The target is a putative nucleotidyltransferase from Cyanophyceae.

Target sequence: MSSLILSRQLQQTLKQLKQQLQNTYQDQLVNLILFGSQARGDAEPDSDVDILVILAKDVNPVAEIKHNNPLISGLSLETDQLINCIYLSEKDWHHLKTPLLQNIRKEGIFV

Starting antibody Fv, numbered sequentially along each chain: VH: EVQLQQSGPELVKPGASVKMSCKASGYTSTSDEANWVKQSHGKSLEWIGRINILIGDTFYNQKFKGKATLTVDKSSRTAHMELRSLTSADSALYFCVRPGGGDAHAFAYWGQGTTVTVSS VL: DILLTQSPAILSVSPGERVSFSCRASQSYEYNSHWYQQRTNGSPRLVIKYVSTLESGIPSRFSGSGSGTDFTLSINSVESEDIADYYCQQSPLALTTFGGGTKLEIK

Co-folded model of the target and the binder:
Amino acid sequence: MSSLILSRQLQQTLKQLKQQLQNTYQDQLVNLILFGSQARGDAEPDSDVDILVILAKDVNPVAEIKHNNPLISGLSLETDQLINCIYLSEKDWHHLKTPLLQNIRKEGIFV
Amino acid sequence: EVQLQQSGPELVKPGASVKMSCKASGYTSTSDEANWVKQSHGKSLEWIGRINILIGDTFYNQKFKGKATLTVDKSSRTAHMELRSLTSADSALYFCVRPGGGDAHAFAYWGQGTTVTVSS
Amino acid sequence: DILLTQSPAILSVSPGERVSFSCRASQSYEYNSHWYQQRTNGSPRLVIKYVSTLESGIPSRFSGSGSGTDFTLSINSVESEDIADYYCQQSPLALTTFGGGTKLEIK
């Protein structure tokens, strides 16, 4: 996916998201991966910004979503973009072979 | 099939600066995180920092803050590293490295290295 | 700062012997341990990632193991092409650190 050029607005959103998640998770933040239509290059103007957040710890996805909701909601309002994050442990990222994860490995853009 | 091509060797005087480049070709399965590694005297490896080629975000090893500056030319997707205020301690082989796709810091791809020699 | 200590500095073995390289970390990032081979005049080459995962194209005689702060690279039956320096790496997101290396020599 190295040939994709992201809009300046999306680049700024991703930079802000990464900075805020880095502040939250510190050494536990392994990667941010942009996926979905934005990563494929077929996004429409209203397309969501879909992010896989990989953490160096055991992950309860529901708990992480709840914990980060103020940050994600705030950034979504500031940027006028719908940001969706899903959370996964680094262990599961390397071991799970679900169709979603395989698509992200194929088409995802590391942030 | 991914190749990281680095600029050629540099012979420089103390106090000068040097800027080296790294460009990936044939890359379809590498990370967009360009990293730099110093190898002194053919032995020790030190990670210098990384730059994301897409968003330009940087992160530096504290030891190299103020010494190294990482930039990217997004149009050519070429990563650059500038070393400033060179001393003999900066004489080393400098690698451009990238993780494989799906990996964070497991460096699957290494350039050939750029030798910097700081002459007295 | 994470300190990685590799020991010994030099391993000297006969062809066909099993050899093990030791890496000790000052802190545990159990999943972020990687190993590299560097032949003379070559660039480093990823051999093992994430403690025990063999990189594509690496012979199966190489293996990795470890937990906590202690990690091991092993070559089951050493061949002459394995003459190289070997480096361990710990790479938490914010930091990446390499060990000082272990040189493998073949008698």

All structures and binding changes here are computational predictions, not experimental observations.

## Step 1: VH S31N

With VH S31N, predicted affinity rises. Ser31 in CDR-H1 only grazes target Phe110, whereas the longer Asn rests against it, probably giving a closer fit. This variant becomes the incumbent.

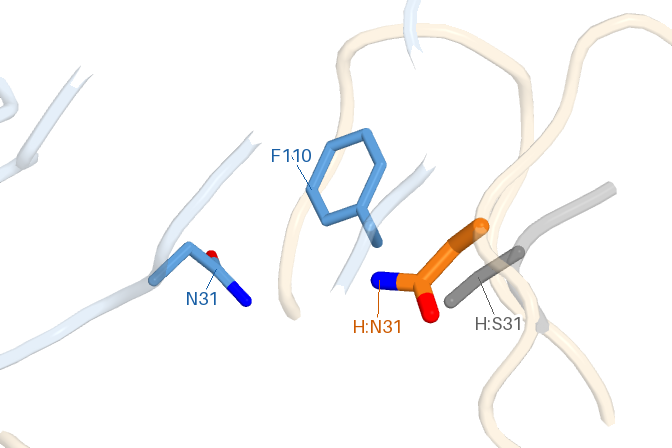
VH S31N near target Asn31 and Phe110, with the old side chain gray, the new one orange and target residues blue. The close-ups each come from a single predicted structure, whose polar contacts are dashed; the text counts only contacts that most of the models share.

## Step 2: VH G102L and VL P92R

VH G102L with VL P92R is predicted to bind better, and both carry forward. VH Gly102 offers just a backbone hydrogen bond to target Trp93. Leu bonds to target Asn31 instead and nestles against Ile33, Trp93, Arg105, Gly108 and Phe110. VL Arg92 forms a salt bridge with target Asp27, where Pro had no lasting contact. Hydrophobic burial and charge pairing could each contribute.

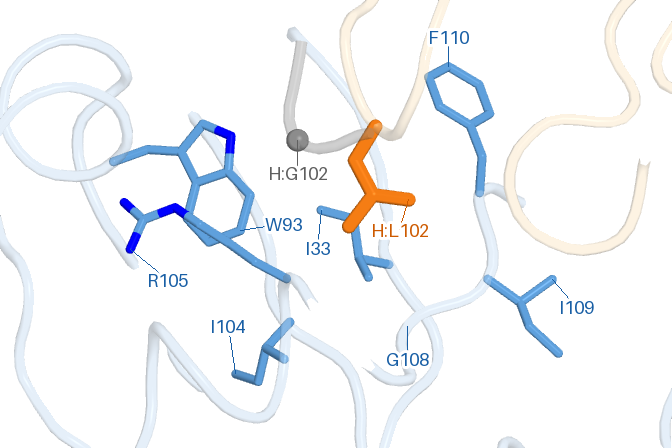
VH G102L with target residues including Ile33, Trp93, Arg105 and Phe110.

## Step 3: VL L93S and A94Y

Combining VL L93S and A94Y leaves predicted affinity about level, so the incumbent stays. VL Leu93 lies along target residues 27–30 and shares a backbone hydrogen bond with Asp27. Ser loses all this, but VL Tyr94 reaches target Asp27, possibly compensating.

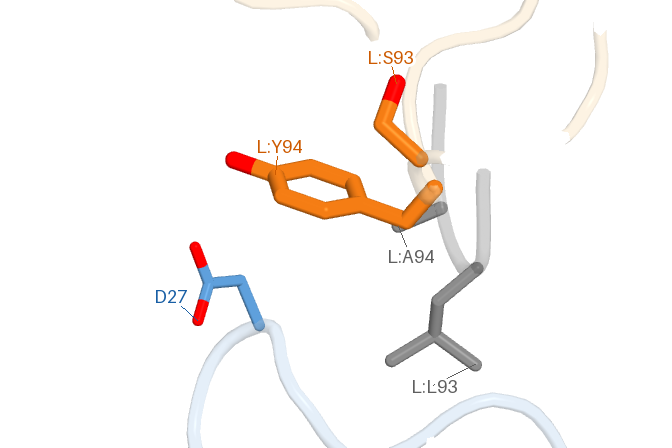
VL L93S and A94Y near target Asp27, with the old binder overlaid on the new pose.

## Step 4: VH T30N

VH T30N is expected to make little difference and is dropped. Thr skims target residues 108–110, while Asn hydrogen-bonds to the Gly108 backbone. The new bond may only repay the cost of displacing water.

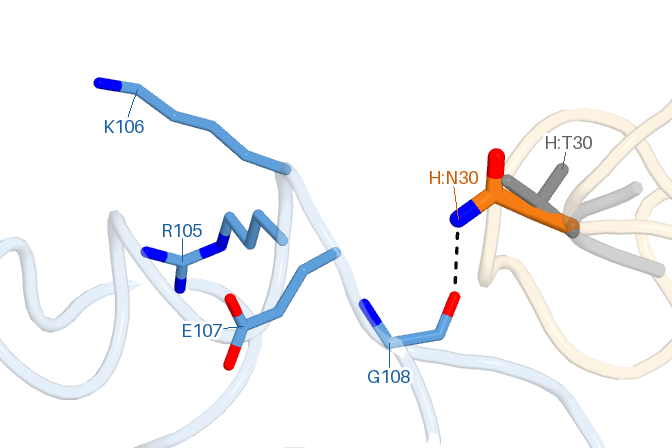
VH T30N beside target residues Arg105 to Gly108.

## Step 5: VH S29A and VL L93I

Predicted binding holds steady with VH S29A and VL L93I, and neither is kept. VH residue 29 is marginal as Ser or Ala. VL Ile93 gives up Leu's backbone bond and merely brushes target Asp27, and VH Glu33 loses its salt bridge to target Lys18. The contacts don't explain why these losses are tolerated.

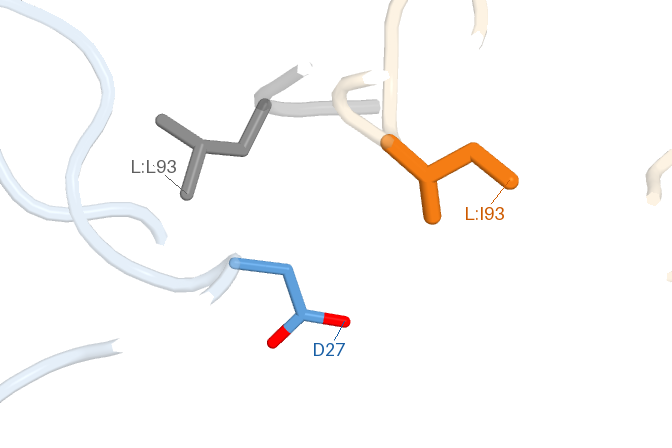
VL L93I near target Asp27, with the old binder overlaid on the new pose.

## Step 6: VH T28S and S29Q

VH T28S plus S29Q is predicted to bind much like the incumbent, which remains. Neither Thr nor Ser at 28 engages the target. Gln29 extends Ser's faint contact with target Ile109 to Ser2 and Leu4, apparently too lightly to matter.

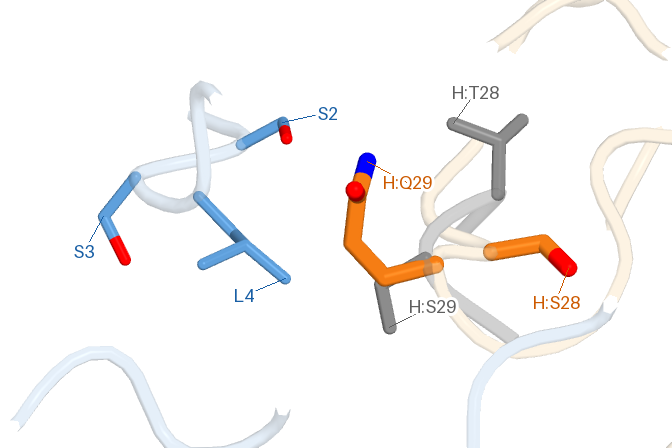
VH T28S and S29Q beside target Ser2, Ser3 and Leu4.

## Step 7: VH I55A and VL L93I

Predicted affinity falls sharply with VH I55A and VL L93I, and the pair is discarded. No reliable bound arrangement emerges. In the incumbent, VH Ile55 of CDR-H2 sits against Gln11, Leu14 and Lys15 on a target helix, a surface Ala is probably too small to cover. Since VL L93I was tolerated in step 5, I55A is the likelier cause.

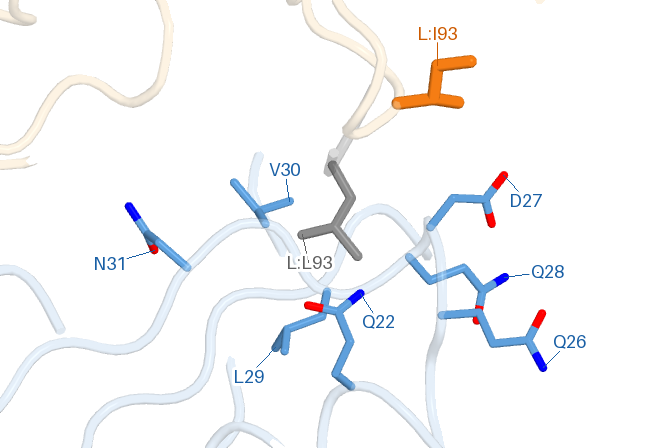
VL L93I near target Asp27 to Val30, with the variant overlaid on the earlier pose.

## Step 8: VH Y27L

VH Y27L has no clear effect on predicted affinity and is set aside. Tyr brushes target Ser2, and Leu makes similarly glancing contact with Met1 to Ser3. The ring seems dispensable beside this probably flexible terminus.

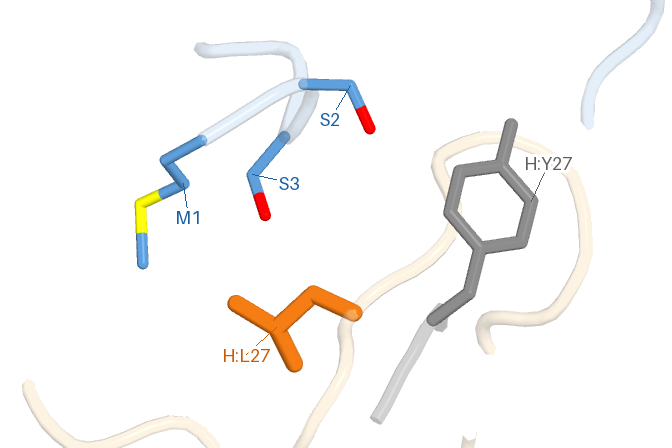
VH Y27L beside target Met1, Ser2 and Ser3.

## Step 9: VL L93F

On its own, VL L93F is expected to be neutral, so Leu stays. Phe leaves target residues 27–30 for Ala56, and the salt bridge from VH Glu33 to target Lys18 disappears again. Neither of those original interactions looks essential.

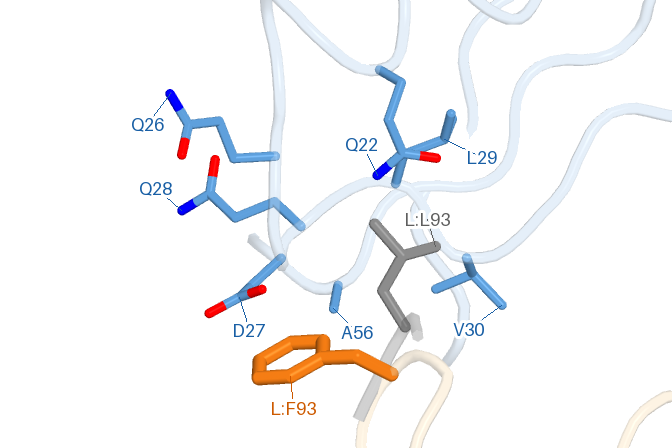
VL L93F with target residues including Asp27, Val30 and Ala56.

## Step 10: VH I55V and VL Y31K

Together, VH I55V and VL Y31K are expected to hurt, and the incumbent stands. The shorter VH Val55 keeps target Leu14 and Lys15 and gains Val111, but loses Gln11. VL Tyr31 lies against target Glu90 and Lys91, whereas Lys only grazes His95. The VH Glu33 salt bridge also goes. Poorer coverage of either helix could be responsible.

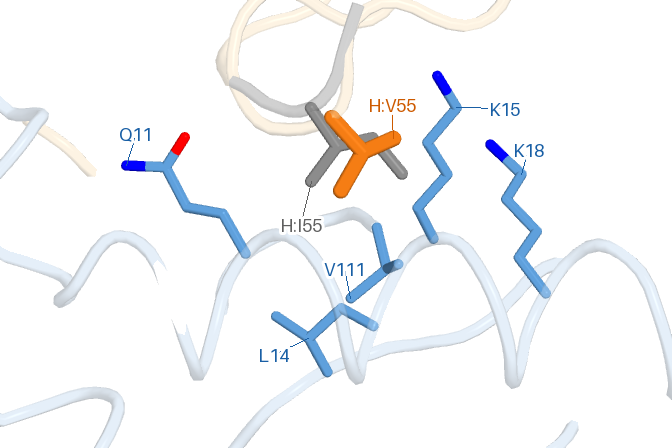
VH I55V with target Gln11, Leu14, Lys15, Lys18 and Val111.

## Step 11: VH N52Q and VL L93R

The variant with VH N52Q and VL L93R is predicted to bind worse and is not kept. VH Gln52 turns Asn's light contact with target Phe110 into a hydrogen bond to its backbone, but VL Arg93 retains only a trace of Leu's contact with target Asp27. The binder shifts, separating VH Ile55 from target Lys15 and VH Glu33 from target Lys18. Either longer side chain might cause that displacement.

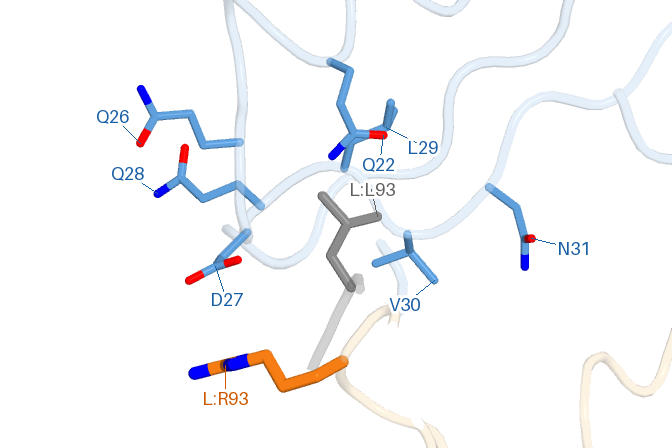
VL L93R near target Gln22 and residues Gln26 to Asn31.

## Step 12: VH N31L and R50Y

Predicted affinity falls with VH N31L and R50Y, so both are dropped. Replacing VH Arg50 looks sensible, since Tyr turns a like-charge encounter with target Lys18 into a hydrogen bond. However, VH Leu31 loses Asn's contact with target Phe110, and the VH Glu33 salt bridge breaks. Undoing step 1's gain may be the cost, though neither mutation is isolated.

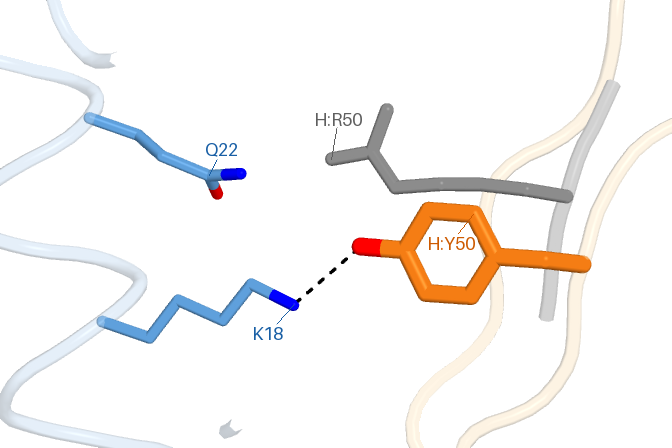
VH R50Y near target Lys18 and Gln22.

## Step 13: VH G101R and H105R

VH G101R with H105R is expected to help, giving a new incumbent. Neither original CDR-H3 residue has a persistent target contact. VH Arg101 now hydrogen-bonds to the backbone of target Arg105, Lys106 and Gly108, while VH Arg105 just skims target Leu29 and Val30. Exposed carbonyls at a helix end suit a positive hydrogen-bond donor, making position 101 the more plausible contributor.

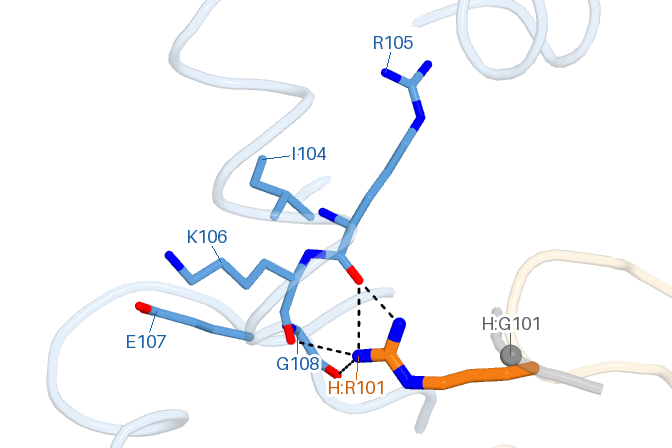
VH G101R beside target residues Ile104 to Gly108.

## Step 14: VL S91T

Predicted affinity is essentially unchanged by VL S91T, and Ser is retained. Ser hardly reaches target Glu90 and Thr makes no lasting contact, so little seems at stake.

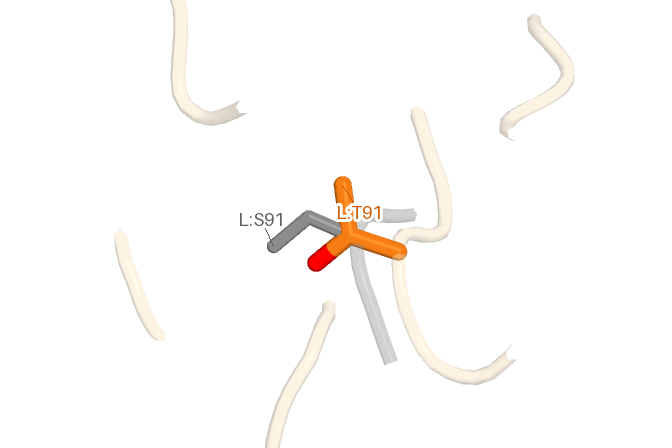
VL S91T, with no target residue close enough to draw.

## Step 15: VH I55N

VH I55N is predicted to bind far worse and is discarded. Ile covers target Gln11, Leu14 and Val111 in the incumbent, but Asn yields no trustworthy complex. Asn is fairly similar in size yet polar, suggesting that this patch needs hydrophobic bulk, consistent with step 7.

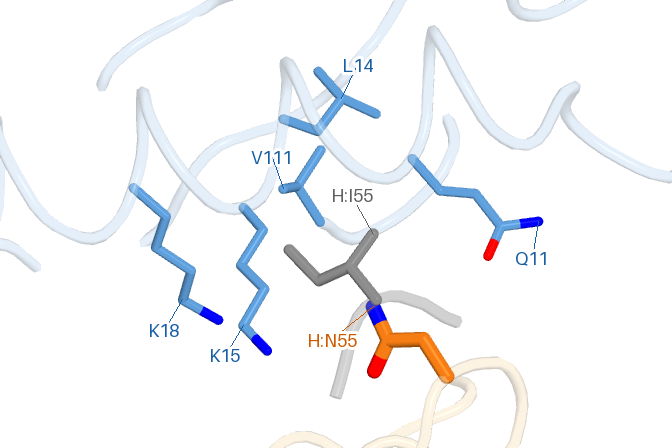
VH I55N with target Gln11, Leu14, Lys15, Lys18 and Val111.

## Step 16: VH R101K and VL A94Y

For VH R101K with VL A94Y, predicted affinity rises, and both are kept. Of Arg's backbone partners, VH Lys101 retains only target Lys106. VL Tyr94 preserves Ala's backbone bond to target Asp27 and adds contact with Gln22. The ring's extra reach may explain the gain, but A94Y is never tested alone, and it gave no net benefit alongside L93S.

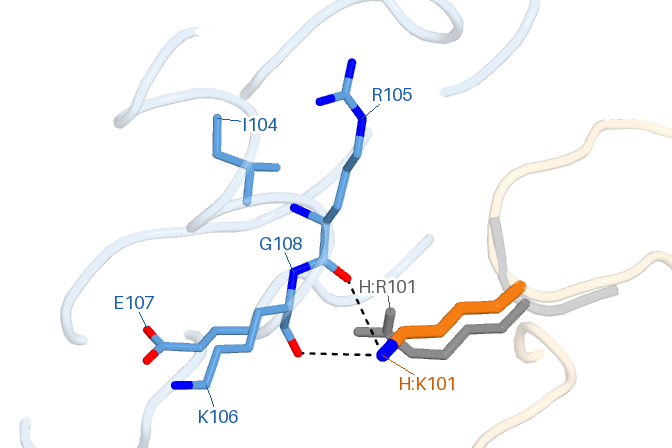
VH R101K beside target residues Ile104 to Gly108.

## What the target wants

The best design carries VH S31N, G101K, G102L and H105R with VL P92R and A94Y. It is predicted to bind far better than the starting Fv, with a confidently modelled interface.

Final sequences: VH: EVQLQQSGPELVKPGASVKMSCKASGYTSTNDEANWVKQSHGKSLEWIGRINILIGDTFYNQKFKGKATLTVDKSSRTAHMELRSLTSADSALYFCVRPGKLDARAFAYWGQGTTVTVSS VL: DILLTQSPAILSVSPGERVSFSCRASQSYEYNSHWYQQRTNGSPRLVIKYVSTLESGIPSRFSGSGSGTDFTLSINSVESEDIADYYCQQSRLYLTTFGGGTKLEIK

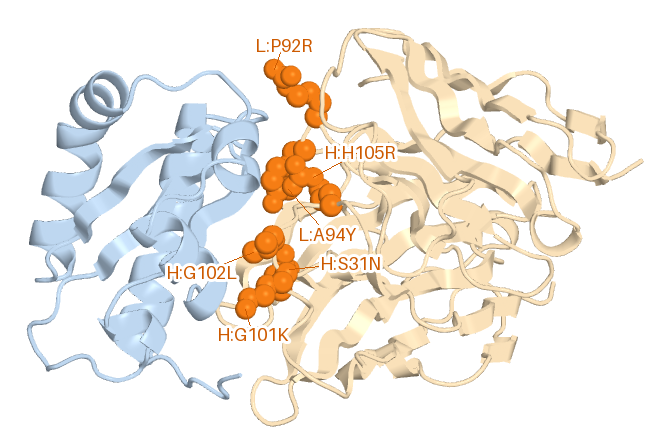
The final complex, with the target pale blue, the binder pale orange and side chains that differ from the start as orange spheres.

The predictions most clearly favor hydrophobic Ile at VH 55, against target Gln11, Leu14, Lys15 and Val111, and Asn at VH 31 against target Phe110. From paired mutations, they also favor Leu at VH 102 beside target Trp93 and a positive donor at VH 101 for the target backbone at Lys106.

On VL, the favored combination has Tyr31 along the target's Glu90–His95 helix, Tyr94 by target Gln22, and Arg92, which ends up bonding to the target's Ala56 backbone. Acidic VH Glu33 and Asp57 complement target Lys18, although the Glu33 bridge can be lost without a predicted penalty.

Above all, avoid small or polar residues at VH 55, and be wary of removing VH Asn31 or VL Tyr31. The mutations tried at VH 27–30 and VL 91 and 93 bring no predicted gain, even when they add a hydrogen bond.